The site on holo-[acyl-carrier-protein] synthase poses a problem of mixed chemistry. Its helices and loops set leucine, proline and phenylalanine side chains among several arginines and a glutamate, so a binder must cover nonpolar surface while accommodating both kinds of charge.

Target: MIHAGGLGVTFGIGVDVVDLPRIAKVLERFPQRFPERILSPREMDYCQRGRNFLGALAGRFAAKEAVMKALGVGLGQGISWQDIEILNENTGRPVVYLHGGLKTMAAKLGVGTILISISHGEVCAVAQALALRSGVGEI

Starting nanobody: QVQLVESGGGLVQAGDSLRLSCAASGRTSSTYLLGWFRQAPGKERERVASIYVDDDSTDYADSVKGRFTISRDNAKRTLYLQMNTLKPEDTAVYYCAAITRGYRFYWGQGTQVTVSS

Numbering is sequential along each chain, with no antibody scheme. All structures and binding outcomes here are predictions, untested by experiment. Each trial modifies the parent, meaning the best design so far.

## Trial 1: F105R

The binder's F105, in CDR3, rests against target P31. The F105R mutant should bind far less avidly than the parent. No reliable pose emerges, plausibly because a flexible, charged chain covers proline poorly.

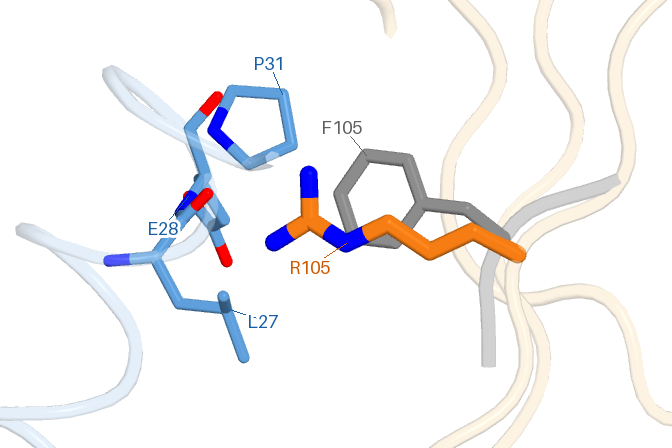
F105R overlaid on the parent's pose near target L27, E28 and P31, with the old side chain gray, the new one orange and target residues blue. These views use one predicted model apiece and draw its polar contacts as dashes; the text counts only contacts that most of the models share.

## Trial 2: Y103R

In CDR3, Y103 lies against target A24, L27, E28 and L54 and hydrogen-bonds to E28. Summary for Y103R: a large predicted setback. The complex cannot be modelled with confidence. Arginine could pair with E28, but probably cannot replace the ring's broad packing.

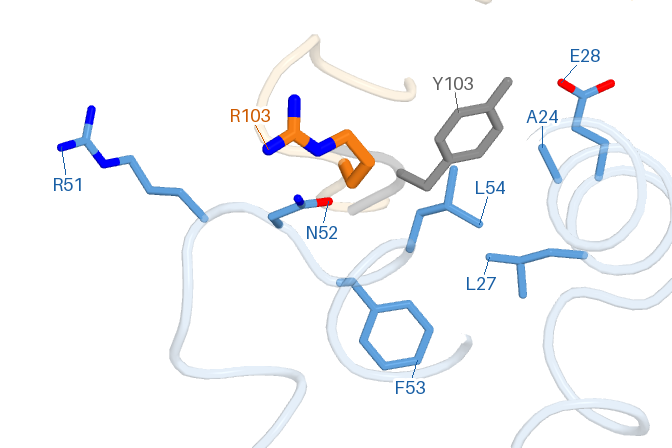
Y103R overlaid on the parent's pose near target A24, L27, E28 and L54.

## Trial 3: S29F

Here the swap is S29F, at a CDR1 position with no lasting target contact. Predicted binding is enhanced, and S29F is carried forward. The phenylalanine makes no lasting contact either, so the contacts do not explain the gain.

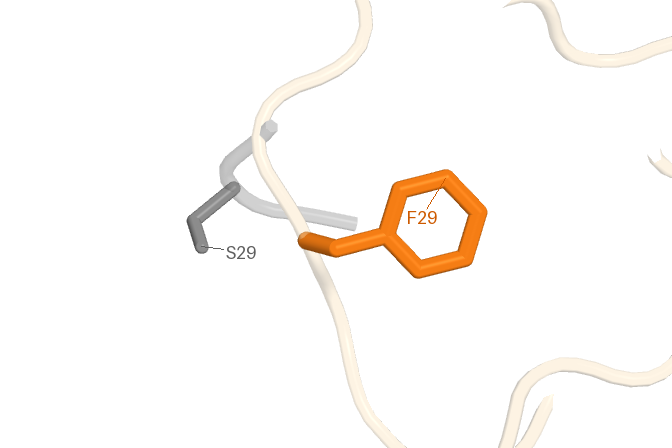
S29F, with no target residue near enough to draw.

## Trial 4: F105Y

In the new parent, F105 touches target L27 as well as P31. The F105Y mutant should bind much more weakly. Its placement is uncertain. Only a hydroxyl is added, which suggests little tolerance for extra length or polarity.

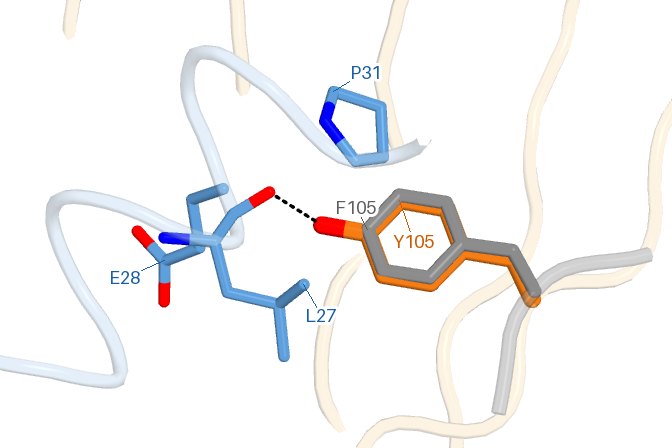
F105Y beside target L27, E28 and P31.

## Trial 5: F105K

Lysine replaces the same ring that covers target L27 and P31. Summary for F105K: a severe setback in predicted binding. There is no trustworthy pose. As with arginine, a charged chain seems ill suited to this nonpolar patch.

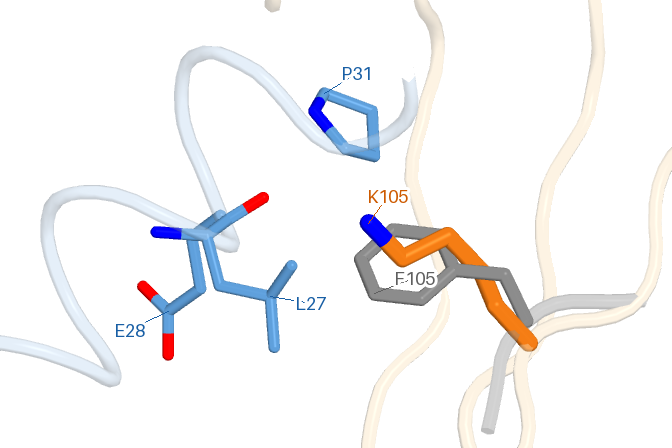
F105K overlaid on the parent's pose near target L27, E28 and P31.

## Trial 6: G102R

Here G102R alters a CDR3 glycine whose backbone hydrogen-bonds to the backbone of target F53 and L54. Predicted binding is greatly diminished. Those bonds vanish, and R102 presses against the like-charged target R51. Binder Y103 loses its hydrogen bond to target E28, while binder Y52 gains one. Crowding and repulsion probably both contribute.

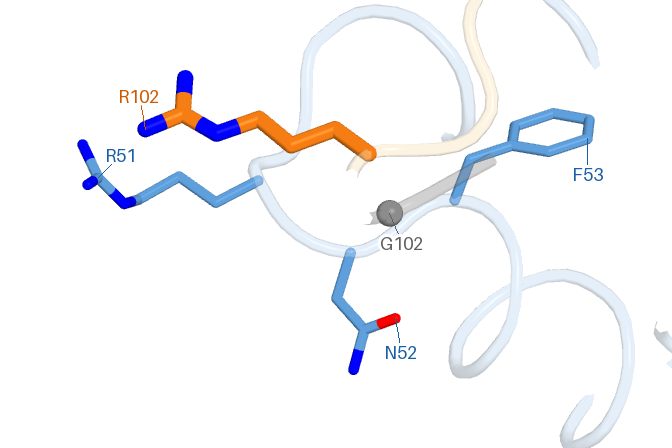
G102R beside target R51, N52 and F53.

## Trial 7: Y103H

Histidine replaces the tyrosine spanning target A24, L27, E28 and L54. The Y103H mutant should bind far less tightly than the parent. No dependable pose is found. The smaller, more polar ring may be unable to cover the leucines and also reach E28.

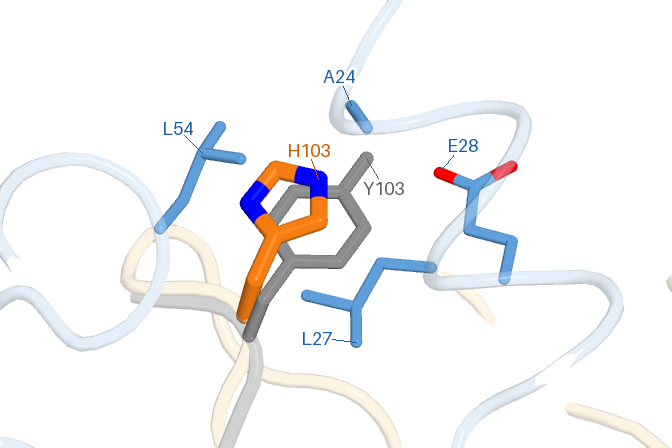
Y103H beside target A24, L27, E28 and L54.

## Trial 8: G102L and R104K

G102 pairs with the backbone of target F53 and L54, and its CDR3 neighbor R104 hydrogen-bonds to the backbone of target Q48 and G50. Summary for G102L with R104K: a major predicted setback. L102 keeps the backbone pairing and leans on target R51 and N52, while K104 only grazes the target. Added bulk or the lost arginine bonds could be responsible, and this trial cannot separate them.

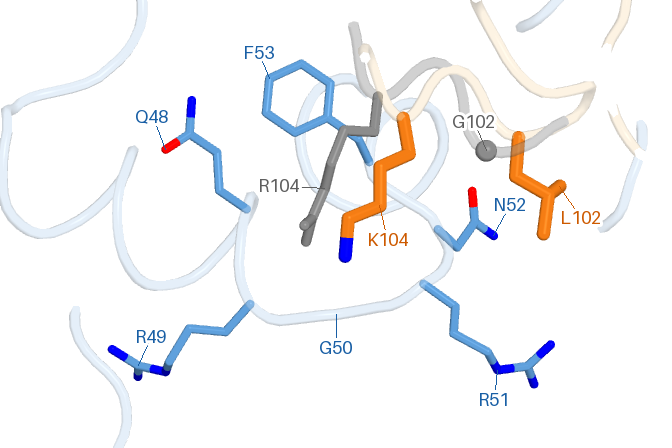
G102L and R104K beside target Q48, G50, R51, N52 and F53.

## Trial 9: Y52R and G102R

Here Y52R joins G102R. Y52, in CDR2, only brushes target E28, while G102 bonds to the backbone of target F53 and L54. Modelled binding falls sharply. R52 still only brushes E28, and R102 loses the backbone bonds and sits near target R51. The binder shifts, moving Y103 from target A24 and E28 toward P31 and Q48. G102R is the likely cause, since it is damaging alone.

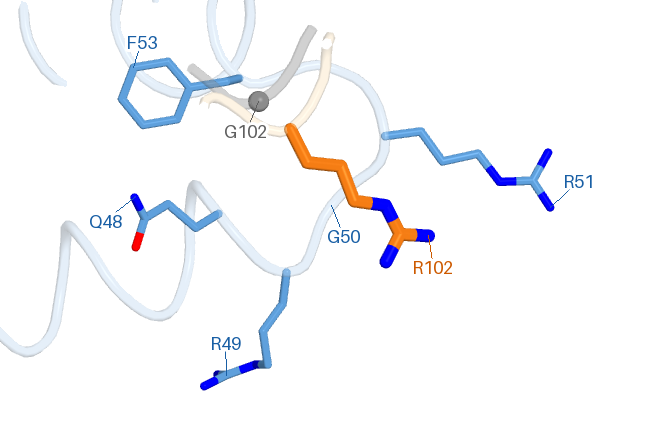
G102R beside target Q48, G50, R51 and F53, with the parent overlaid on the variant's pose.

## Trial 10: R104P

R104 donates hydrogen bonds to the backbone of target Q48 and G50. The R104P mutant should bind far less avidly than the parent. It yields no convincing pose. Proline cannot donate these bonds, and its rigid ring may distort CDR3 between two aromatic contacts.

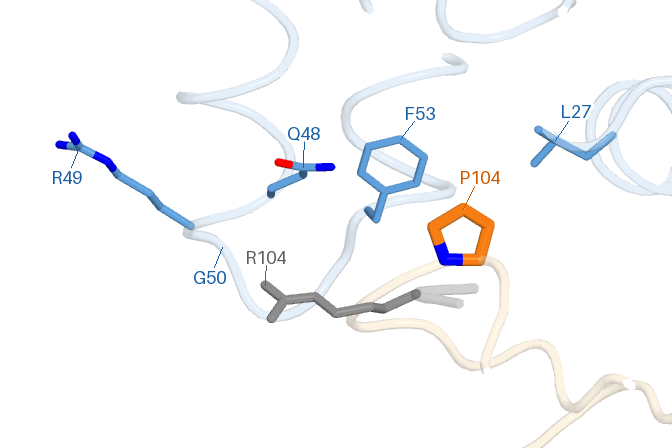
R104P beside target L27, Q48, G50 and F53.

## Trial 11: G102I

Isoleucine replaces the glycine paired with the backbone of target F53 and L54. Summary for G102I: a predicted setback, though milder than with arginine. I102 contacts target R51 and the pairing disappears, as does the bond from binder R104 to target Q48. New hydrogen bonds from binder Y32 and Y52 to target E28 evidently do not compensate. Even an uncharged side chain seems to crowd this spot.

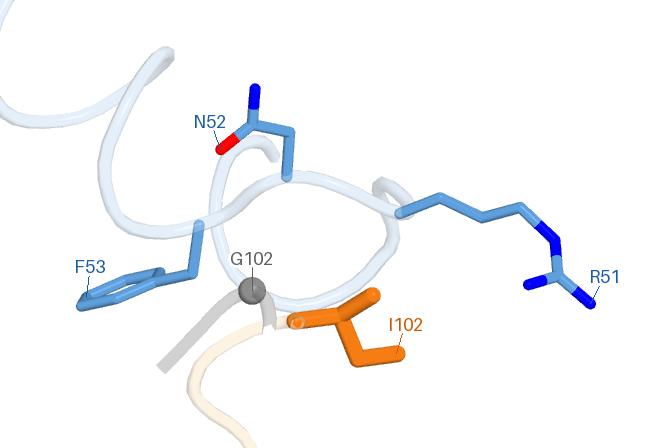
G102I beside target R51, N52 and F53.

## Trial 12: Y52R

Here Y52R is examined alone, replacing the tyrosine that skims target E28. Predicted binding improves, and the parent now carries S29F and Y52R. R52 makes no persistent contact. Long-range attraction to E28 is possible, but the contacts leave the gain unexplained.

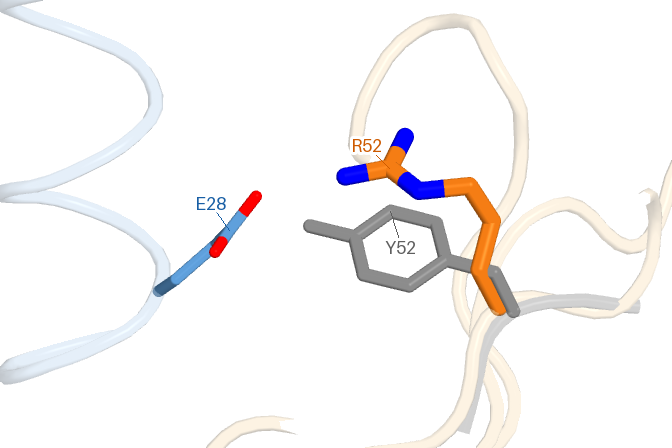
Y52R beside target E28.

## Trial 13: Y103G and R104K

Y103 covers target A24, L27, E28 and L54, and R104 now bonds to the backbone of target Q48 alone. The Y103G, R104K mutant should bind much more weakly than the parent. No reliable pose results. Losing the whole ring is a plausible cause, but neither swap is isolated.

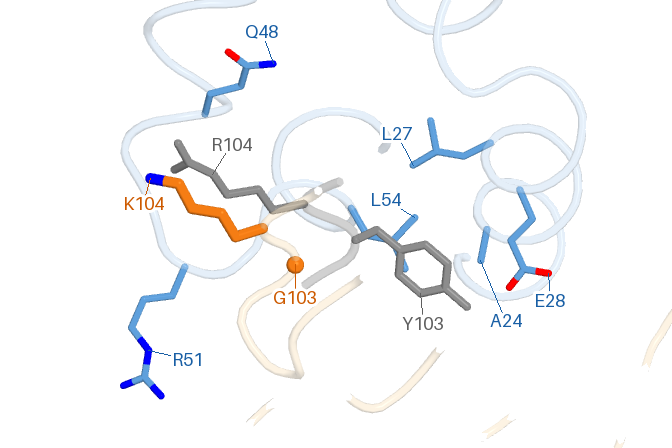
Y103G and R104K overlaid on the parent's pose near target A24, L27, E28, Q48, R51 and L54.

## Trial 14: F105W

F105 sits against target P31 in this parent. Summary for F105W: a large setback in predicted binding. The binder cannot be placed with confidence. Taken with the tyrosine result, this suggests that size and shape matter here beyond aromatic character.

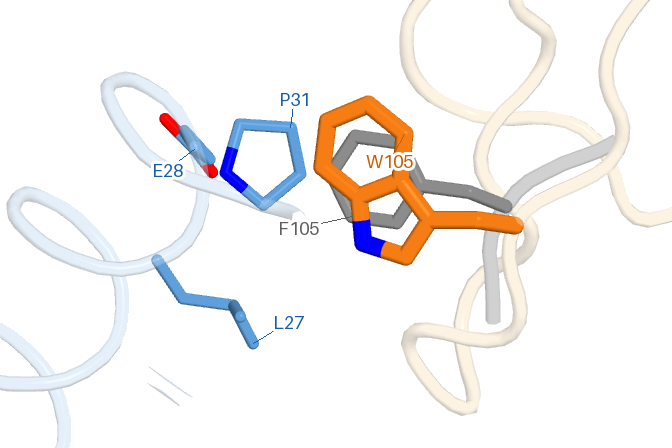
F105W beside target L27, E28 and P31.

## Trial 15: Y32H and T100D

Here Y32H in CDR1 is combined with T100D in CDR3, and neither original residue holds a steady target contact. Predicted binding is enhanced, and both swaps join the parent. The new residues also lack steady contacts. Elsewhere, salt bridges form from binder R52 to target E28 and from binder E44 to target R33, while R104 loses its bond to target Q48. The effect is probably indirect and cannot be assigned to either swap.

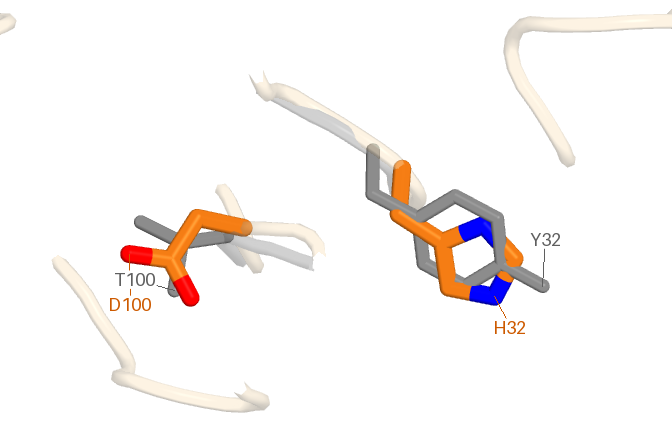
Y32H and T100D, with no target residue near enough to draw.

## Trial 16: L33P

The binder's L33, in CDR1, rests on target E28. The L33P mutant should bind far less avidly than the parent. Proline loses that contact and the R52 salt bridge disappears, although binder F105 now touches E28 and R104 regains its bond to target Q48. Leucine may help organize the binder's surface around the glutamate.

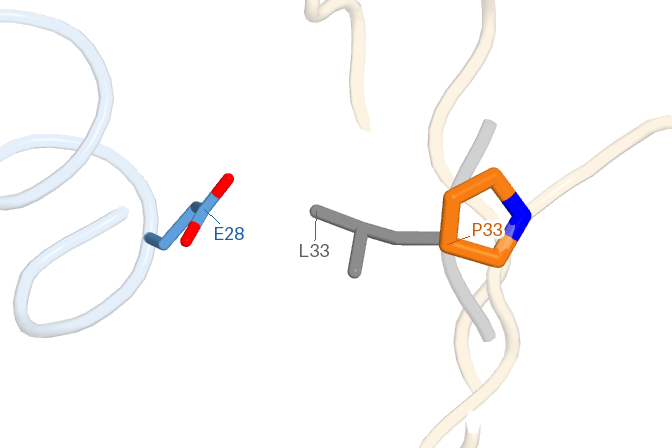
L33P beside target E28.

## Trial 17: L33I and Y103R

Binder L33 and Y103 both touch target E28, and Y103 also hydrogen-bonds to it and covers target A24, L27 and L54. Summary for L33I with Y103R: a steep predicted setback. I33 keeps its contact. R103 retains both leucines and forms a salt bridge to E28, but loses A24. Binder R52 loses its own bridge, and R104 regains target Q48. The two arginines may compete for one glutamate.

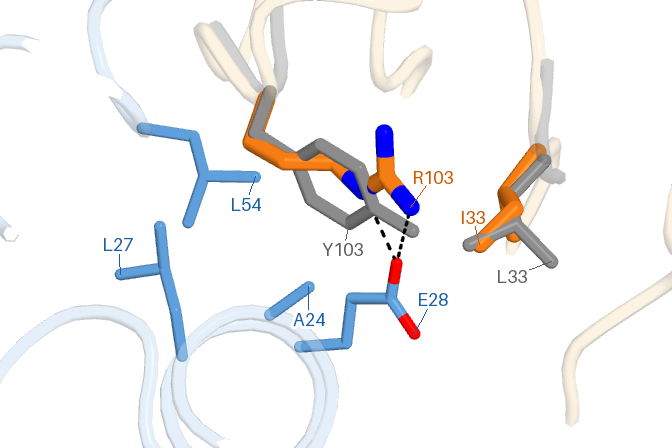
L33I and Y103R beside target A24, L27, E28 and L54.

## Trial 18: Y103R

Here Y103R is examined alone on the current parent, again removing the ring from target A24, L27, E28 and L54. Predicted binding is greatly diminished. This time there is a pose, with R103 touching both leucines and forming a salt bridge to E28, but no longer packing against A24 or E28. The drop needs neither L33I nor loss of the R52 bridge, so the ring's fit seems worth more than an added charge pair.

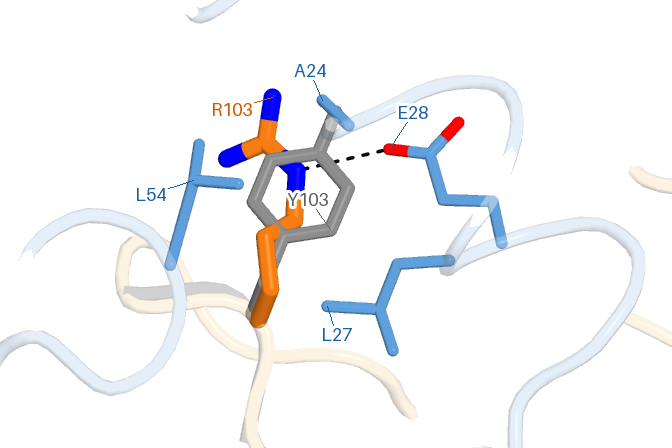
Y103R beside target A24, L27, E28 and L54.

## What this target wants

The best design comes from trial 15 and carries S29F, Y32H, Y52R and T100D. It is predicted to bind far better than the starting nanobody, with a confidently modelled interface.

Final design: QVQLVESGGGLVQAGDSLRLSCAASGRTFSTHLLGWFRQAPGKERERVASIRVDDDSTDYADSVKGRFTISRDNAKRTLYLQMNTLKPEDTAVYYCAAIDRGYRFYWGQGTQVTVSS

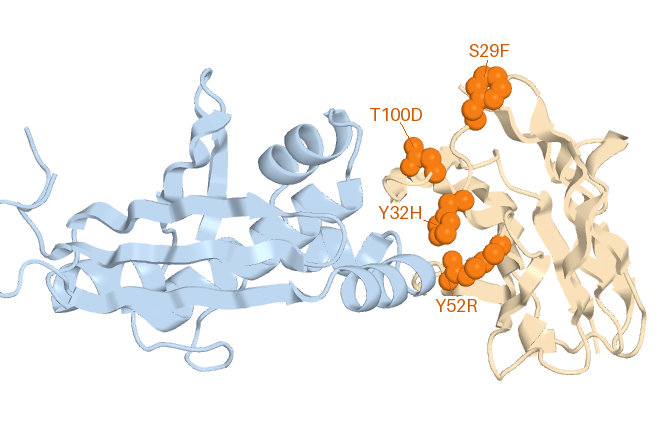
The final complex, with the target pale blue, the binder pale orange and side chains that differ from the start as orange spheres.

The predictions favor keeping the CDR3 core intact. Binder position 102 prefers glycine, pairing with the backbone of target F53 and L54. Position 103 prefers tyrosine, which covers target A24, L27 and L54 while hydrogen-bonding to E28. Position 105 prefers phenylalanine against target L27 and P31. R104, which ends up against target R51, is worth keeping, although only proline is tried there alone.

Around this core, the models favor binder L33 against target E28 and R52 forming a salt bridge to it. In the framework, F37 and W107 contact target P31, R45 contacts target Q32, and E44 pairs with target R33, though none is varied.

The predictions argue against bulk at binder 102, especially positive charge near target R51, against proline at 33 or 104, and against charged or resized replacements for the rings at 103 and 105. The predicted gains all come from positions with little or no target contact beforehand, making the edge of the interface the most promising place for further swaps.